Substitutions in a minibinder against a Burkholderiales UspA domain

The site on this UspA domain-containing protein from Burkholderiales posed a mixed chemical problem. Nonpolar side chains from its helices and loops lay close to acidic ones, so a binder had to cover a greasy surface while leaving the nearby charges paired or exposed to water.

Target sequence: MTRILVPIEPEEPARTRSAIEQVVRMRRSDRVTVRLLRVQPKVSGHVAMLFSARELLELQLEAGAEDLQYAQRLLDLAGVPYASTVLVGRTAETIAMAARDYGCDRIVFGRDEPGLAGRIFGSLAQQVRQHLGASGDPQVIGS

Starting minibinder, 71 residues: SYEEGLKRMVDGGYPVEEIAYVVENLDLSAEEKIRLMKALVIHAENGGEEFAKMAAELKKVLVLMYLKSQR

Structure prediction before any mutation:
Amino acid sequence: MTRILVPIEPEEPARTRSAIEQVVRMRRSDRVTVRLLRVQPKVSGHVAMLFSARELLELQLEAGAEDLQYAQRLLDLAGVPYASTVLVGRTAETIAMAARDYGCDRIVFGRDEPGLAGRIFGSLAQQVRQHLGASGDPQVIGS
Amino acid sequence: SYEEGLKRMVDGGYPVEEIAYVVENLDLSAEEKIRLMKALVIHAENGGEEFAKMAAELKKVLVLMYLKSQR
């Protein structure tokens, strides 16, 4: 049973399609579990001051749930069962931590052209690889 | 000022969707739009119980606008 984590960035629908297509292909040759992950950024102090901690978390979780809908529709159409998770934190660090906490074997990002930030600071996949270190587990797939 | 005009829309009971549309279309940076939305939340909260629903709706817009700005 291969445990797959699929981090979702809602502004990258082509990357999401690519990631889901890869997961569908993996399911044909292996037994897999699929977990979608959205990492919401933290809301900083001057805005956060207007909210209770609970109120803010509820709004962030609601927004994150909406961010996952496209990926969920793709998996539903493919007949692939999945779990969904929304976390709040730094994106690459939180993905790496979630992969460890859930015991994931693979993290699948999909493929797309890098933007300016990706060319300067490395892609999100590369940043996650850095947080995971040299162990090679979980395997990071995509760019 | 934009802030004074937007506060008048709040006081006039305009739908929050219309207020958000006006803010989004101002020729301002994302940071400046967030500051305007923060001011509108505070203004609505100062209006007491009559504006409680407005304040809650403006708070949702503020969070969504902030999260979008971080992408």

All structures and effects on binding described here were a prediction model's plausible estimates, and none was measured.

The starting binder approached mainly through helix 4. Its Leu62, Val63, Tyr66 and Leu67 covered a target surface that included Pro41, Val43, Val47, Phe51 and Leu59, while its Lys59 and Lys60 paired with target Glu55 and Glu62. From helix 3, binder Lys38 and Ile42 reached target Leu50. This design served as the first lead, and each candidate was made by substitution in the current lead.

1. Lys60Val and Lys68His, both in helix 4, were together predicted to weaken binding greatly. Binder Lys60 had rested against target Leu59 and formed a salt bridge with Glu62, whereas binder Lys68 had no consistent contact. The candidate could not be placed reliably on the target, so its new contacts were unknown. Valine branches at its beta carbon and suits helices poorly, which may have contributed, but the two substitutions were not separated.

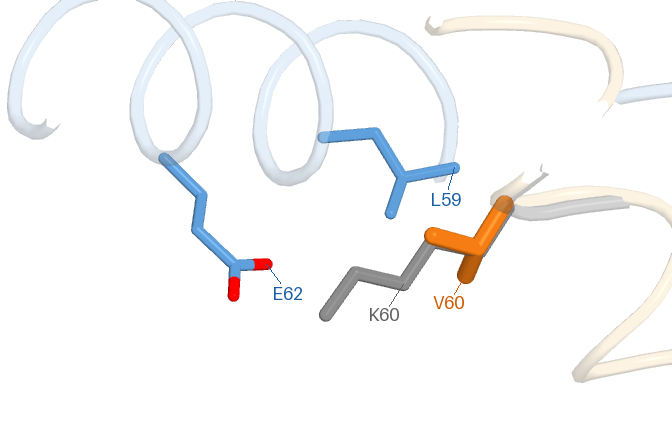
Lys60Val laid onto the earlier design's pose near target Leu59 and Glu62, with the old side chain gray, the new one orange and target residues blue. In every panel, a dashed line is a polar contact in that particular model; the discussion ignores those that don't recur across predictions.

2. With Leu64Ile and Tyr66Ile in helix 4, predicted affinity fell sharply. Binder Leu64 had touched target Ala63. Binder Tyr66 had covered target Val43, Ser44 and Val47, and hydrogen-bonded to both the backbone and side chain of Ser44. No dependable binding arrangement emerged. Isoleucine has neither the ring nor the hydroxyl of tyrosine, making position 66 a plausible cause, although position 64 could have shared the blame.

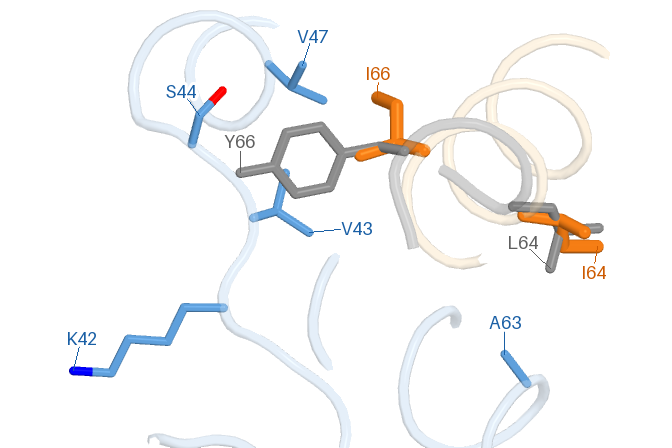
Tyr66Ile and Leu64Ile with target Lys42, Val43, Ser44, Val47 and Ala63.

3. Lys38Met, in helix 3, gave a predicted gain. The lysine had hydrogen-bonded to the backbone of target His46 and leaned on Leu50. Methionine gave up that bond but lay against target His46, Val47 and Leu50, and binder Lys59 picked up packing against target Glu55. A flexible, uncharged side chain probably suited this largely nonpolar patch better than a charged amine. The candidate became the current lead.

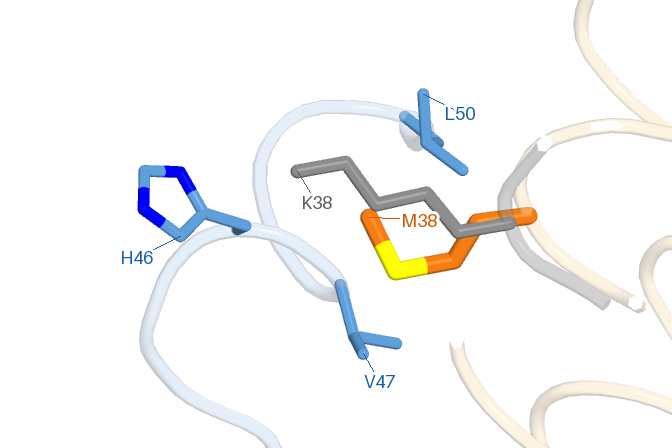
Lys38Met with target His46, Val47 and Leu50.

4. Ile34Tyr in helix 3 and Gln70Tyr in helix 4 produced a large predicted loss. Binder Ile34 had only grazed target Val47, and Tyr34 made fuller contact with it. At binder position 70, glutamine and tyrosine both rested on target Pro41. These contacts did not explain the loss, and neither substitution could be singled out.

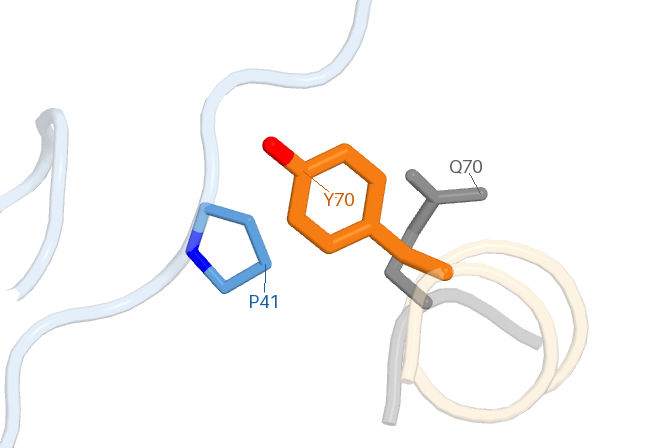
Gln70Tyr beside target Pro41.

5. Arg35Glu, in helix 3, left predicted affinity about the same. Neither side chain engaged the target consistently, which probably explained why a charge reversal mattered so little. The current lead kept Arg35.

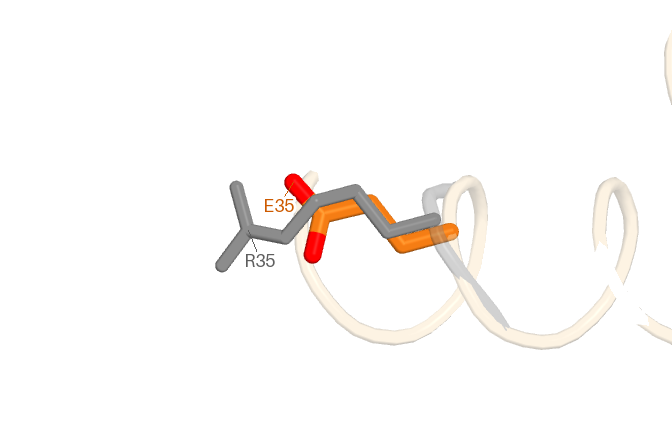
Arg35Glu, with no target residue near enough to be drawn.

6. The predicted effect of Lys60Ala was roughly neutral. Alanine lost the salt bridge to target Glu62 and only brushed Leu59, and binder Tyr66 lost its hydrogen bond to the backbone of target Ser44. The salt bridge therefore seemed dispensable, perhaps because alanine's strong preference for helices compensated. Its absence alone was unlikely to explain candidate 1. The substitution was not kept.

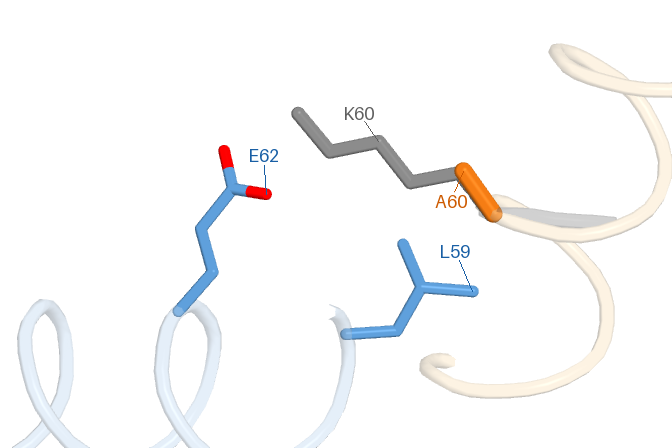
Lys60Ala with target Leu59 and Glu62.

7. Lys59Ile, in helix 4, had a strongly negative predicted effect. The lysine had hydrogen-bonded to the backbone of target Leu50, lain along Phe51 and Glu55, and formed a salt bridge with Glu55. The candidate had no trustworthy placement. Isoleucine could supply hydrocarbon but neither polar interaction, suggesting that this position needed lysine's reach and charged tip.

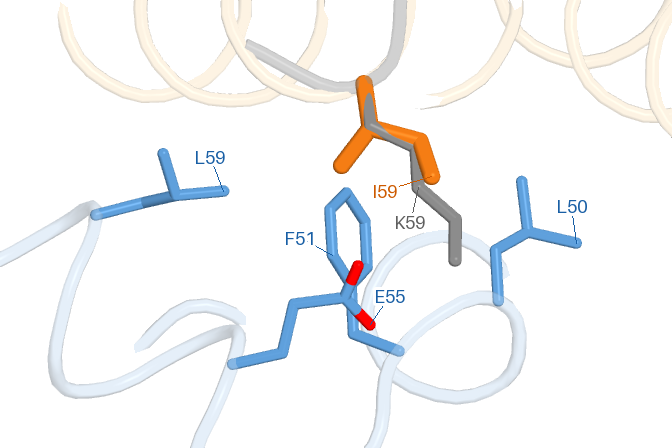
Lys59Ile laid onto the earlier design's pose, with target Leu50, Phe51, Glu55 and Leu59.

8. Gly5Ala, in helix 1, made no appreciable difference to predicted binding. Neither residue had a steady partner on the target. Alanine generally stabilizes a helix relative to glycine, but no benefit showed here, and Gly5 stayed.

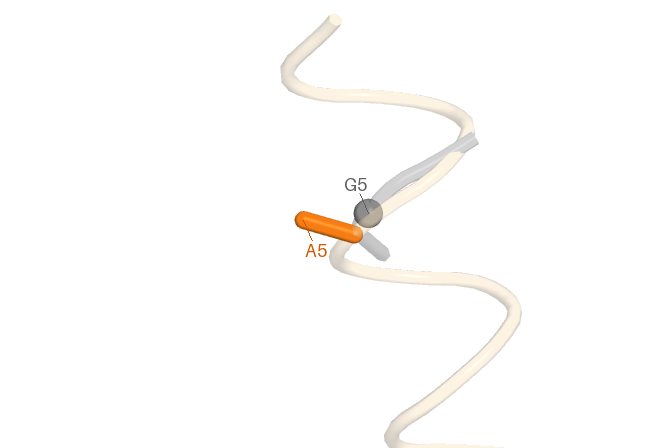
Gly5Ala, with no target residue close enough to show.

9. After Gln70Met in helix 4, predicted affinity held about level. Methionine lay against target Pro41 as glutamine had. That contact apparently accepted a flexible side chain of this size with or without an amide. The current lead was unchanged.

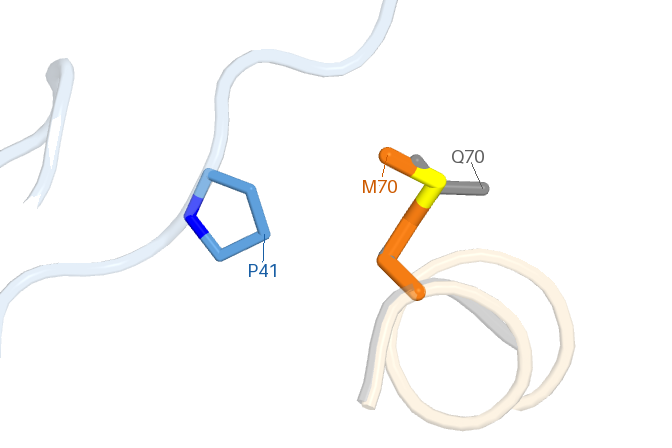
Gln70Met beside target Pro41.

10. Lys60Asn was predicted to weaken binding. Asparagine kept the contact with target Leu59 but lost the salt bridge to Glu62. Since alanine had lost the same bridge without a clear penalty, the likelier cause was asparagine's poor fit in a helix, or its short polar side chain sitting against a leucine.

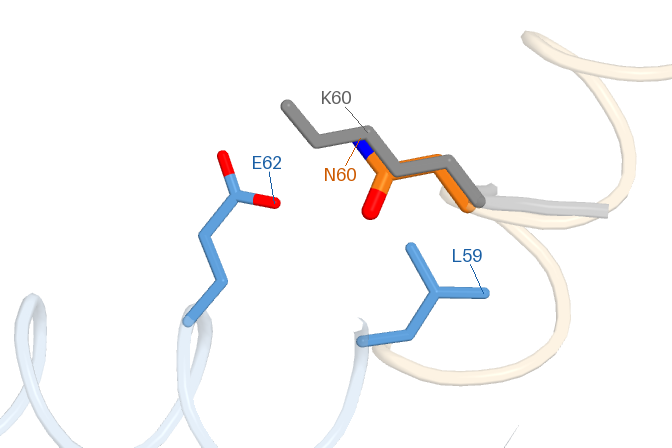
Lys60Asn with target Leu59 and Glu62.

11. With Lys60Arg and Met65Ile, both in helix 4, predicted affinity rose. Arginine preserved the packing against target Leu59 and the salt bridge to Glu62, while binder position 65 had no consistent contact before or after. Arginine's broader charged group might have paired better with the glutamate, or isoleucine might have altered the binder's own packing, but the unchanged contacts did not settle this. Both substitutions joined Met38 in the current lead.

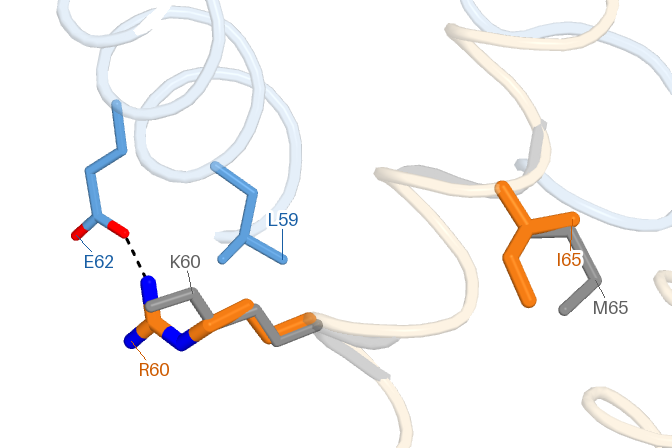
Lys60Arg and Met65Ile with target Leu59 and Glu62.

12. Leu62Asn, in helix 4, brought a steep predicted loss. The leucine had nestled against target Val47 and Phe51, and with asparagine the model found no convincing complex. A small polar amide was presumably a poor cover for these nonpolar side chains, since burying it costs hydrogen bonds to water.

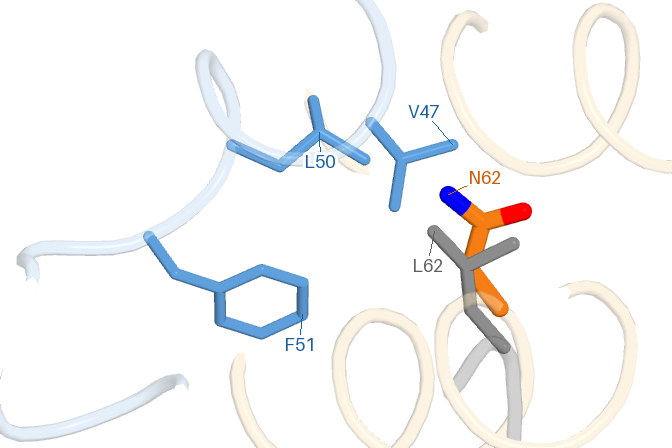
Leu62Asn with target Val47, Leu50 and Phe51.

13. Gly5Ala in helix 1, combined with Tyr21Glu in helix 2, left predicted binding essentially unchanged. Neither position held a lasting contact with the target in either form, consistent with the earlier result for Gly5Ala alone. Neither substitution was carried forward.

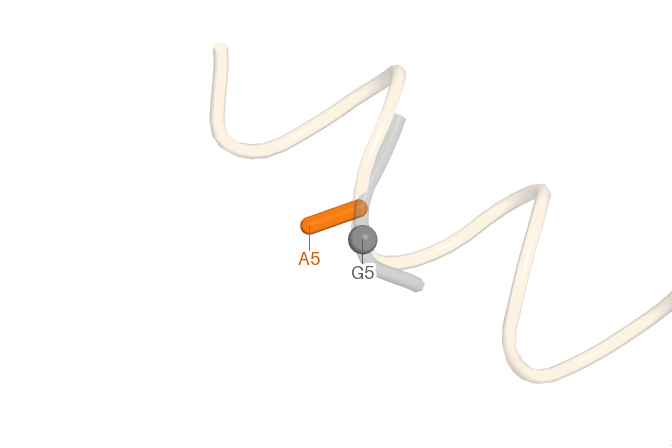
Gly5Ala, with no target residue within drawing distance.

14. Leu62Phe and Tyr66Trp were predicted to weaken binding severely. In the current lead, binder Leu62 met target Val47 and Phe51, while binder Tyr66 covered target Val43 and Val47 and hydrogen-bonded to the Ser44 backbone. The candidate's position on the target was too uncertain to assign contacts. The larger rings may have crowded each other around target Val47, and tryptophan lacks the hydroxyl, but either substitution might have been enough.

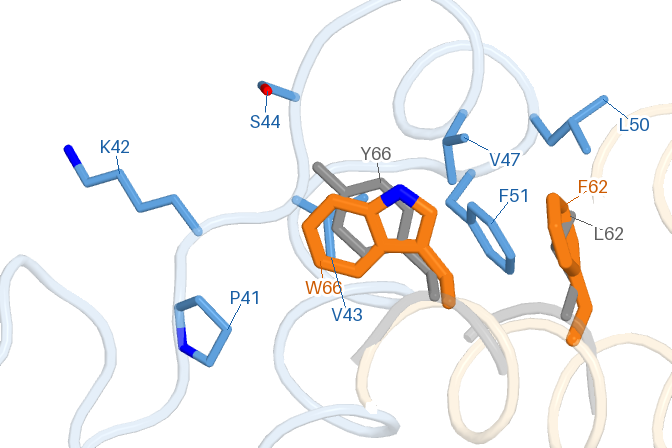
Tyr66Trp and Leu62Phe with target residues including Val43, Ser44, Val47 and Phe51.

15. Tyr21Glu alone gave neither a clear predicted gain nor a loss. As in candidate 13, this helix 2 position made no regular contact with the target, so the added charge probably had little to act on. Tyr21 was retained.

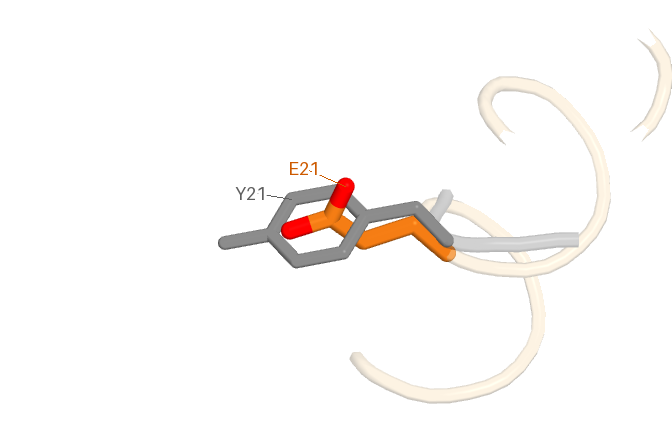
Tyr21Glu, with no target residue near enough to appear.

16. For Arg60Glu with Leu64Ala, the predicted effect was negative. Glutamate still lay against target Leu59, but it replaced the salt bridge with a negative charge close to target Glu62. Alanine lost the faint contact between binder Leu64 and target Ala63. Charge repulsion was a reasonable explanation, though the smaller side chain at position 64 could also have contributed. The current lead stood.

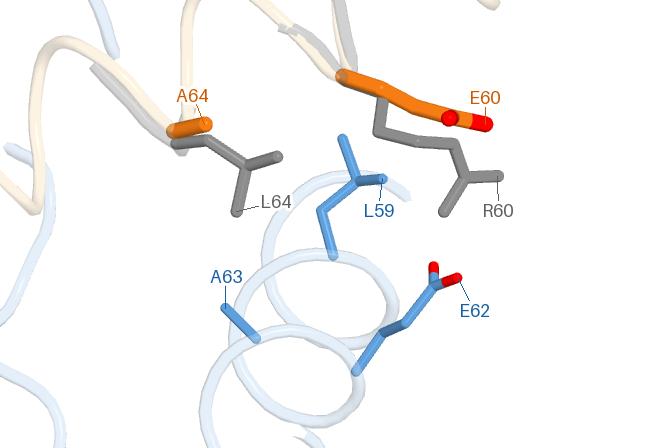
Arg60Glu and Leu64Ala with target Leu59, Glu62 and Ala63.

The best design was candidate 11, carrying Lys38Met, Lys60Arg and Met65Ile. It showed a large predicted gain over the start, and its interface was modelled with confidence.

Final sequence: SYEEGLKRMVDGGYPVEEIAYVVENLDLSAEEKIRLMMALVIHAENGGEEFAKMAAELKRVLVLIYLKSQR

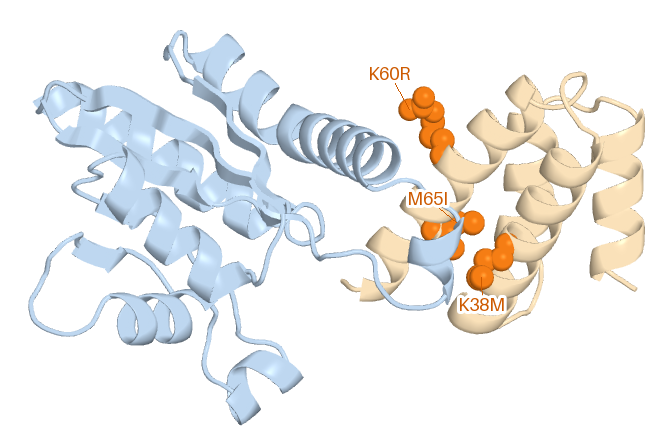
The whole final complex, with the target pale blue, the binder pale orange and the side chains that differ from the start as orange spheres.

Overall, the predictions favored a binder that covered target Val47, Leu50 and Phe51 with closely fitting nonpolar side chains. On the binder, that meant methionine at 38, leucine at 62 and tyrosine at 66, which also hydrogen-bonded to the backbone of target Ser44. Binder Val41, Ile42, Val63 and Leu67 completed the nonpolar face, and Arg71 paired with target Asp67, though none of these was varied.

Beside that face, the predictions favored lysine at binder position 59, reaching both target Glu55 and the Leu50 backbone. Binder position 60 was more permissive, accepting helix-friendly lysine or alanine, with arginine faring best in the company of Ile65. Position 70 took glutamine or methionine, and the substitutions tried at 5, 21 and 35 made little difference. The predictions disfavored isoleucine at 59 and asparagine at 60 or 62. On the less direct evidence of paired substitutions, they also argued against valine or glutamate at 60, replacing Tyr66, and bulkier aromatic rings at 34, 62 or 70.